# Side-chain replacements in a minibinder against a MarR family regulator

The target was a MarR family winged helix-turn-helix transcriptional regulator from Novosphingobium.

Target sequence: MHQRLCVCTTMRRATRALTRAYDEALAPFGITVQQFAILRDIQRAGTIPLPRLAEGLVMDRTSLYRALPPLEREGLLVLESPSPRSRTATLTPAGQQRVQDANPAWEALQTRILGAMQPGEWDQMQSSADRLATQLSSGTL

Starting binder sequence: MEFETLDELFEYMEENLDEYEAFIEAFSRQAQRLYEKEGGGSEEAAEEADYKLFEGYRLLDEIEQARKAAAQ

Co-folded model of the target and the binder:
């Protein structure tokens, strides 16, 4: 079934389908795509302050701060306080291994999704979405 | 149901886990609003709001886990 939907509904439908596909691909490794993204960004940074992690993930603070305690409880990362009001995240060896183990499945799905699109289609979609997001954030709409 | 402070919000969520779990998105929107409200006045206020937000979700997670363990 195909219908013309409002802009918000159209984007939500695509996002939900993508999240479901990535979550299914990552399920054998016991993590969701959100958890994978968090762990991978920490791995790339080494040790990272939580505000910067939220910025890089494009997550609001509440969503990130809700997601972090379960990952620490599972032993995948450590949250440290270099000062009483400053927190950083670092992966444990188990967290580093989890990202390494999961990454090929993530890459394989990424390749399949991009390969199913027409040439240039993703680039055009990405450009349009980025432009829309910038215009809404800056108030030019 | 609107809350006036982060402390008030987290206290309610901790005491009402079934409602929190049923309406996670609504509670999250209030947490974000209160974080921005309490942290908007100064750098010290922003740091305090950030601390409350993180510690609140950390404690909430601990309480959720304790409830699951007790149900076993």
């Amino acid at each position: 079934m195909h219908q013309r939907l409002c802009v918000c509904t159209t984007m939500r439908r695509a996002t939900r389908a993508l999240t479901r596909a990535y979550d299914e691909a990552l399920a054998p490794f016991g993590i969701t795509v959100q958890q994978f993204a968090i762990l991978r960004d920490i791995q790339r940074a080494g040790t990272i302050p939580l505000p910067r992690l939220a910025e890089g993930l494009v997550m609001d603070r509440t969503s990130l701060y809700r997601a972090l305690p379960p990952l620490e409880r599972e032993g995948l990362l450590v949250l440290e306080s270099p000062s009483p009001r400053s927190r950083t995240a670092t992966l444990t060896p188990a967290g580093q291994q989890r990202v390494q183990d999961a990454n090929p499945a993530w890459e394989a799905l990424q390749t399949r999704i991009l390969g199913a699109m027409q040439p240039g289609e993703w680039d055009q979609m990405q450009s349009s979405a980025d432009r829309l997001a910038t215009q809404l954030s800056s108030g030019t709409l | 149901m609107e809350f006036e402070t982060l402390d008030e919000l987290f206290e309610y969520m901790e005491e009402n886990l079934d409602e929190y779990e049923a309406f996670i998105e609504a509670f999250s929107r209030q947490a974000q609003r209160l974080y921005e409200k309490e942290g908007g006045g100064s750098e010290e206020a922003a740091e305090e709001a950030d601390y409350k937000l993180f510690e609140g979700y950390r404690l909430l997670d601990e309480i959720e886990q304790a409830r699951k363990a007790a149900a076993q």

All structures and outcomes described here were predicted by computation, and none was measured.

## Contacts around target Arg61, Thr62 and Arg66

The first variant was Gln32→Leu/Asp50→Arg. Binder Gln32, in helix 3, lay against target Asp60 and hydrogen-bonded to Thr62, while binder Asp50, in helix 4, formed a salt bridge with target Arg61 and a hydrogen bond with Tyr65. The variant scored far below the starting design. It could not be placed reliably on the target, plausibly because an attraction to Arg61 had become a repulsion.

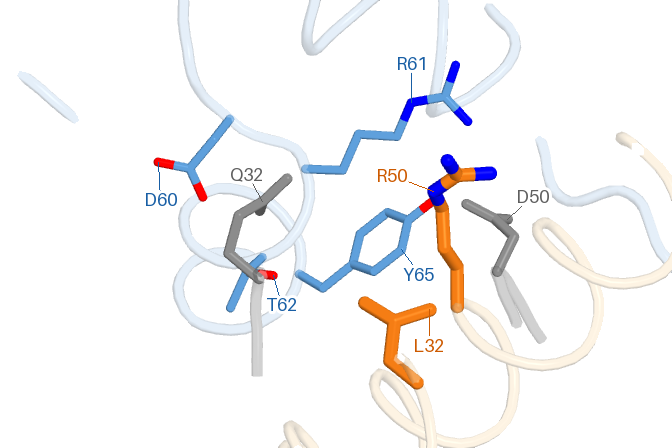
Asp50→Arg and Gln32→Leu, with old side chains in gray, new ones in orange, and target Asp60, Arg61, Thr62 and Tyr65 in blue. The close-ups each come from a single predicted structure, whose polar contacts are dashed; the description keeps to bonds found in a majority of the models.

Ser28→Asp/Tyr35→Leu changed helix 3 residues that hydrogen-bonded to target Arg66 and Arg61, respectively. This pair was superior by the score and was carried forward. Binder Asp28 formed a salt bridge with Arg66, and Leu35 rested against Arg61. The new charge pair may have outweighed the hydrogen bonds lost at binder positions 35 and 32.

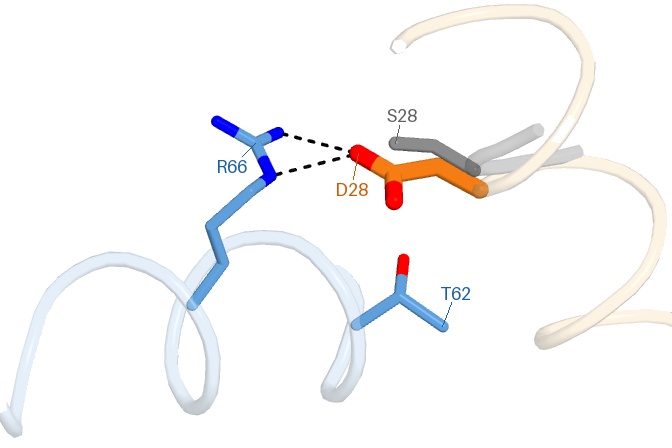
Ser28→Asp beside target Thr62 and Arg66.

Tyr20→Lys/Asp50→Leu replaced a helix 2 tyrosine that grazed target Arg66 and the aspartate that held target Arg61 and Tyr65. It scored far below the best design so far, and no dependable complex emerged. Leucine could supply neither of the aspartate's polar bonds, suggesting that even an uncharged substitute was costly.

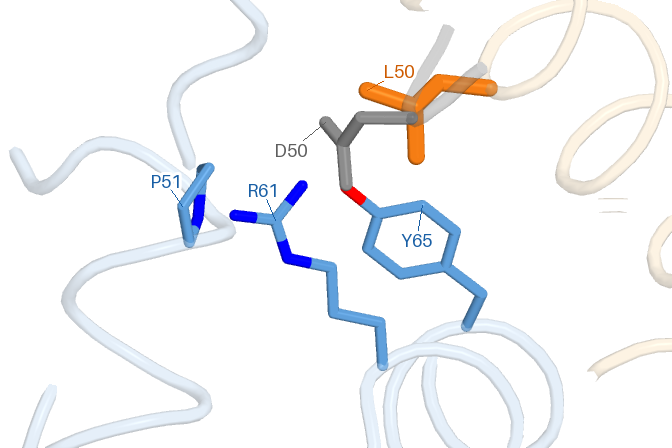
Asp50→Leu with target Pro51, Arg61 and Tyr65.

In Tyr20→Trp/Ile24→Met, the same tyrosine was changed along with a helix 3 isoleucine that leaned on target Arg66. The result was greatly inferior by the score. Binder Met24 still met Arg66 and Trp20 made no lasting contact, differences too small to explain the drop.

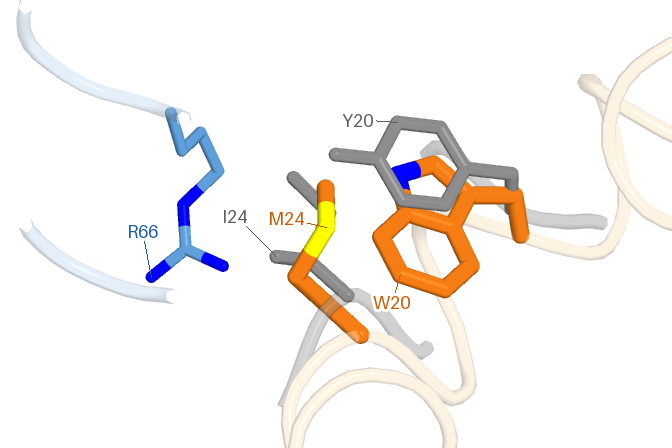
Ile24→Met and Tyr20→Trp near target Arg66.

Asp28→Ser/Arg33→Glu/Leu35→Tyr/Tyr57→Val restored the original partners of target Arg66 and Arg61, reversed a charge outside the interface, and removed a helix 4 ring lying on target Thr62, Tyr65 and Arg66. The variant scored far below the best design so far. The salt bridge at binder position 28 disappeared, Tyr35 found no steady partner, and neither Val57 nor Leu53 reached target Thr62. Lost charge pairing and thinner packing probably both contributed.

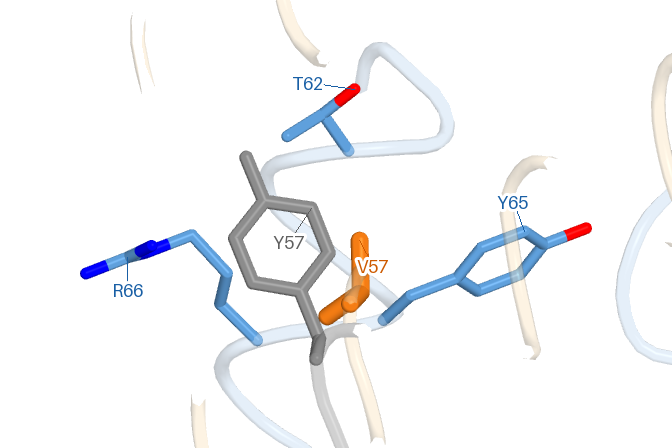
Tyr57→Val with target Thr62, Tyr65 and Arg66.

## The hydrophobic patch at target Tyr65 and its charged rim

Gln32→Leu/Phe54→Trp altered a glutamine that by now only brushed target Asp60, Arg61 and Thr62, and a helix 4 phenylalanine seated among target Leu50, Tyr65, Leu79 and Arg87. It scored above the best design so far, and both replacements were retained. Binder Leu32 settled against target Asp60 and Thr62, while Trp54 kept the phenylalanine's partners and added target Leu68 and Pro69. The larger ring seemed to cover this nonpolar surface more fully, although either replacement could have supplied the gain. The tolerance of Leu32 also pointed to Asp50→Arg as the likelier problem in the first variant.

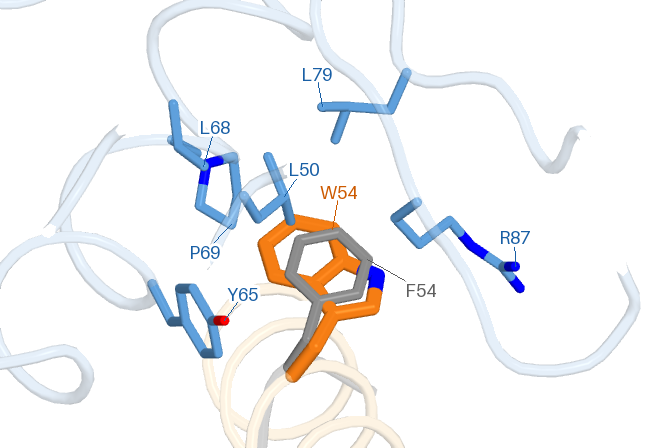
Phe54→Trp among target Leu50, Tyr65, Leu68, Pro69, Leu79 and Arg87.

Next came Tyr20→Gln/Asp28→Glu/Tyr51→Glu/Asp61→Glu. Binder Tyr20 skimmed target Arg66, Tyr51 lay against target Arg85, and the aspartates formed salt bridges with target Arg66 and Arg73. By the score this variant was far inferior, and its position on the target was uncertain. Glutamate preserves aspartate's charge but is longer, so altered reach may have mattered, as may the loss of the tyrosine rings.

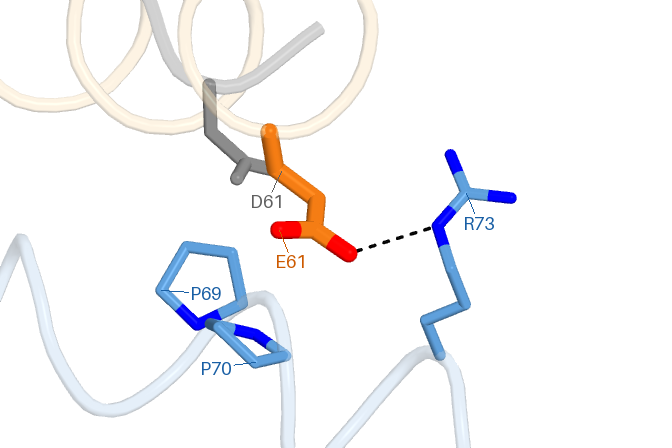
Asp61→Glu beside target Pro69, Pro70 and Arg73.

Trp54→Leu/Glu55→Leu exchanged the ring on the hydrophobic patch and the neighboring partner of target Arg87. It scored far below the best design so far. No convincing arrangement was predicted, presumably because leucine covered less surface than tryptophan and could not stand in for a salt bridge.

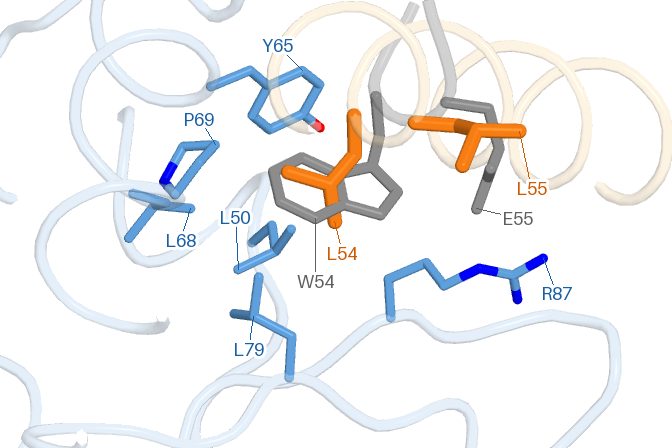
Trp54→Leu and Glu55→Leu with target Leu50, Tyr65, Leu68, Pro69, Leu79 and Arg87.

Farther along helix 4, Glu62→Arg/Gln65→Glu changed a residue without a steady partner and another that touched target Arg73. The variant scored about level with the best design so far and was not adopted. Binder Glu65 added a salt bridge to Arg73, while Arg62 stayed free. At target Arg85, binder Glu47 gained a salt bridge as Glu48 and Tyr51 lost their packing, so gains and losses may have canceled.

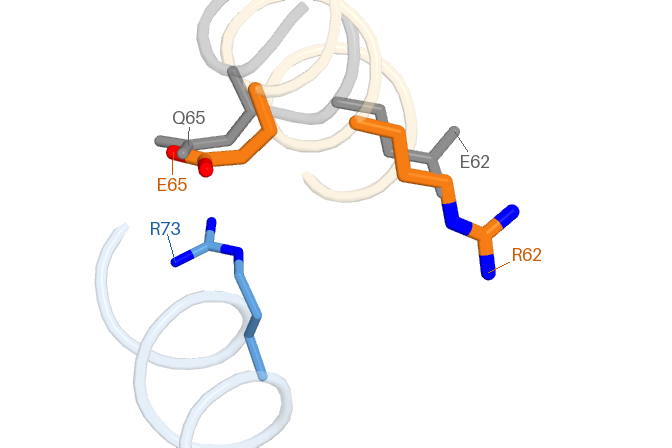
Gln65→Glu and Glu62→Arg with target Arg73.

## Where binder helices 3 and 4 share the target surface

Asp28→Asn/Trp54→Phe/Tyr57→Phe/Gln65→Glu involved, in order, the binder's contacts with target Thr62 and Arg66, the hydrophobic patch, Thr62 and Tyr65, and Arg73. The combination was much inferior by the score and gave no trustworthy complex. Neutralizing binder Asp28 was one plausible cause, but its effect could not be separated from the smaller ring or the missing hydroxyl.

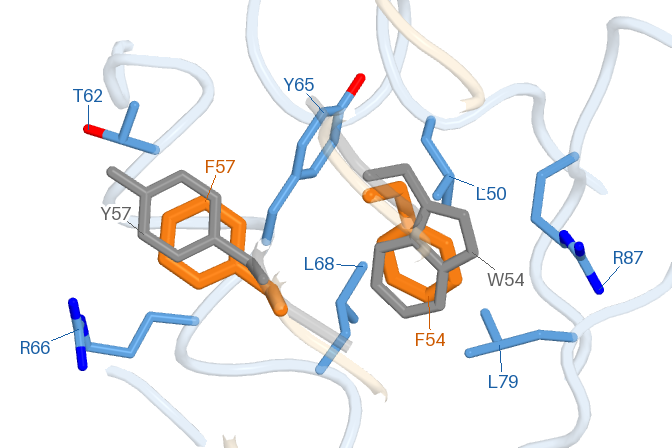
Trp54→Phe and Tyr57→Phe with target Leu50, Thr62, Tyr65, Arg66, Leu68, Leu79 and Arg87.

Asp28→Ser/Leu35→Tyr returned to their starting identities the aspartate paired with target Arg66 and a leucine now in light contact with target Arg61. This variant scored far below the best design so far and lacked a well-defined placement. The comparison isolated the value of binder Asp28 and Leu35 as a pair, with the salt bridge the likelier contributor.

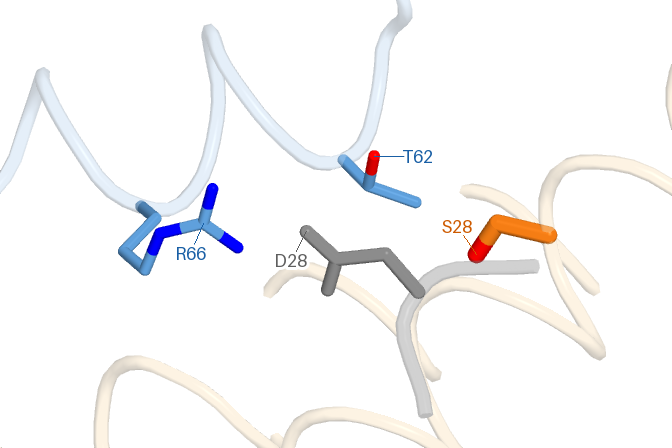
Asp28→Ser, overlaid on the earlier design's pose, with target Thr62 and Arg66.

In Ala31→Arg/Glu48→Gln/Glu55→Gln/Tyr57→His, the alanine had just reached target Thr62, the glutamates had paired with target Arg85 and Arg87, and the tyrosine had covered target Thr62 and Tyr65. The outcome was far inferior by the score. Binder His57 hydrogen-bonded to Thr62, but the glutamates' salt bridges vanished and Arg31 sat near target Arg61. Binder Asp28 also gave up target Arg66 to binder Glu21 and approached target Asp60. Trading attractive pairs for like-charge neighbors probably accounted for the decline.

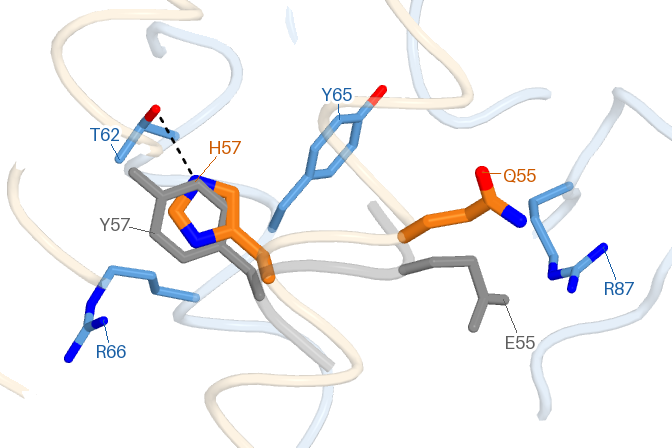
Tyr57→His and Glu55→Gln with target Thr62, Tyr65, Arg66 and Arg87.

Leu32→Glu/Trp54→Phe/Tyr57→Met/Gln65→Glu changed the leucine on target Asp60 and Thr62, the rings flanking target Tyr65, and the glutamine on target Arg73. The score was essentially unchanged, and the variant was set aside. Binder Glu32 hydrogen-bonded to Thr62 and to the target backbone at Arg61 and Thr62, though close to the like charge of Asp60. Binder Met57 preserved the tyrosine's packing, Glu65 paired with Arg73, and Phe54 fell short of target Leu68 and Pro69. The added polar bonds may have offset the repulsion and reduced coverage.

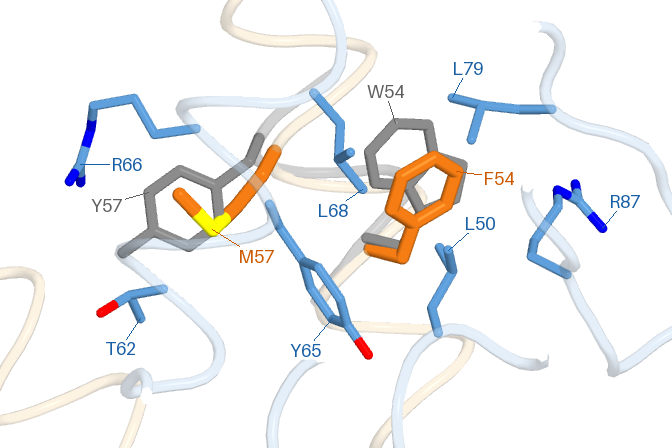
Trp54→Phe and Tyr57→Met among target Leu50, Thr62, Tyr65, Arg66, Leu68, Leu79 and Arg87.

## From target Arg73 and Arg85 back to Thr62

Of the residues changed in Leu17→Phe/Ala26→Pro/Glu64→Lys/Gln65→Glu, only Gln65 had a steady target contact, with Arg73. The variant scored above the best design so far, and all its replacements were carried forward. Binder Glu65 again formed a salt bridge with Arg73, while the others remained off the interface. Because that bridge had also appeared in variants that scored level, the contacts did not fully explain the gain. An effect on the binder's own fold was possible.

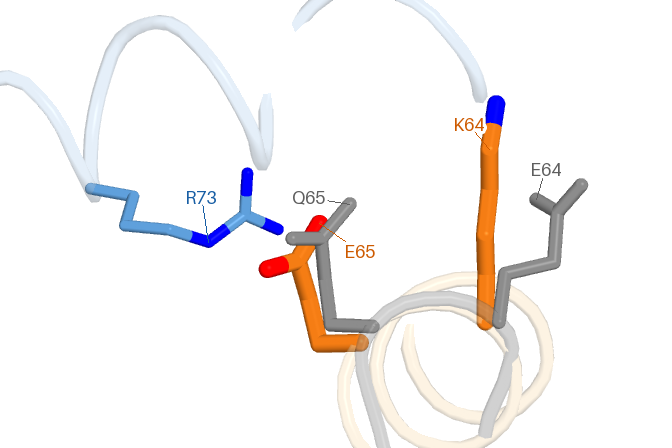
Gln65→Glu and Glu64→Lys with target Arg73.

Ile24→Leu/Glu44→Ala/Glu48→Asp/Tyr57→Arg followed. Binder Ile24 grazed target Arg66, Glu44 now held the salt bridge to target Arg85 with Glu48 at its fringe, and Tyr57 lay on target Thr62 and Tyr65. This set was greatly inferior by the score. Binder Ala44 scarcely reached Arg85, and Arg57 lost the ring's packing while bringing positive charge near Arg66, both likely penalties on so basic a surface.

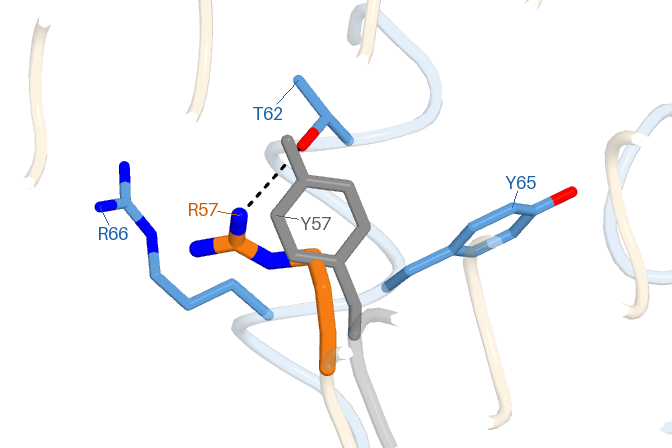
Tyr57→Arg beside target Thr62, Tyr65 and Arg66.

Glu44→Met/Glu48→Ile/Trp54→Phe/Tyr57→Asp replaced the acids near target Arg85 and the rings against target Tyr65. It scored far below the best design so far, with no reliable binding geometry. Nonpolar residues could not pair with Arg85, and a short aspartate was probably a poor substitute for tyrosine's packing despite the nearby positive charge.

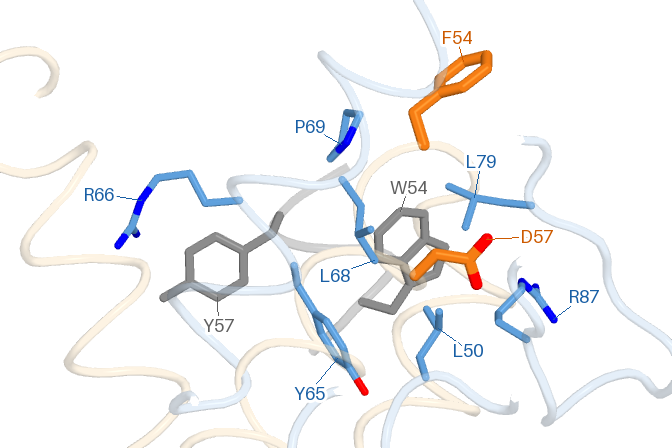
Trp54→Phe and Tyr57→Asp, overlaid on the earlier design's pose, with target residues including Leu50, Tyr65, Arg66 and Leu79.

Ile24→Leu/Leu32→Val made conservative changes to residues that brushed target Arg66 and rested on target Asp60 and Thr62, respectively. The pair was inferior by the score. Binder Leu24 behaved much like isoleucine, but Val32 lost Asp60 and hardly met Thr62. Its shorter reach was the likely cost, which a new hydrogen bond from binder Tyr20 to Arg66 apparently did not repay.

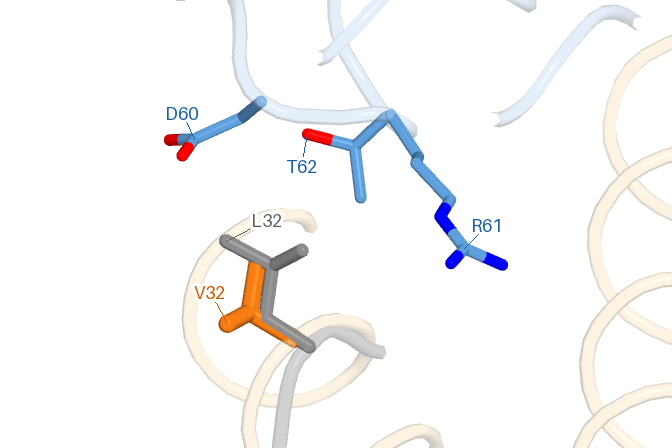
Leu32→Val with target Asp60, Arg61 and Thr62.

## The interface as a whole

The best design overall carried Leu17→Phe/Ala26→Pro/Ser28→Asp/Gln32→Leu/Tyr35→Leu/Phe54→Trp/Glu64→Lys/Gln65→Glu. It scored far above the starting design, and its interface was predicted with confidence.

Final binder sequence: MEFETLDELFEYMEENFDEYEAFIEPFDRQALRLLEKEGGGSEEAAEEADYKLWEGYRLLDEIKEARKAAAQ

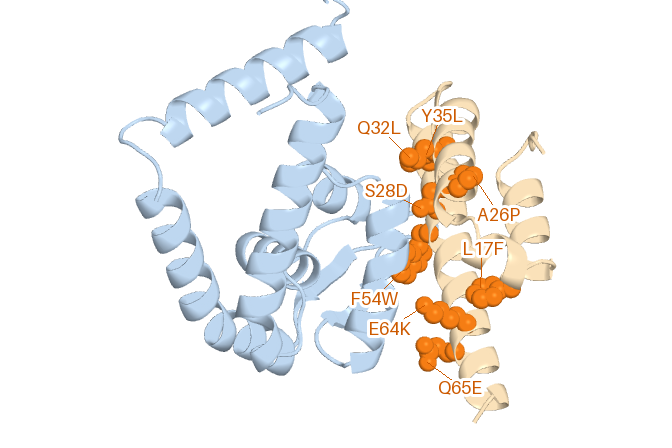
The final complex, with the target in pale blue, the binder in pale orange, and side chains that differ from the start as orange spheres.

The predictions favored a bulky, largely nonpolar center surrounded by acids facing the target's arginines. At the center, binder Trp54 spanned target Leu50, Tyr65, Leu68, Pro69 and Leu79, supported by binder Leu53 and Tyr57. Phenylalanine at 54 and methionine at 57 were tolerated in one combination. Binder position 32 appeared to need enough length to reach target Asp60 and Thr62, as leucine did, and Leu35 lay on target Arg61.

Around this center, the favored binder-to-target pairs were Asp28 with Arg66, Asp50 with Arg61, Glu55 with Arg87, Asp61 and Glu65 with Arg73, and a glutamate such as Glu44 with Arg85. The predictions argued against removing the acids at binder positions 28, 50 and 55, placing arginine at 31, 50 or 57, or using short side chains at 32, 54 or 57. Since every variant combined replacements, these preferences for individual positions remained inferences.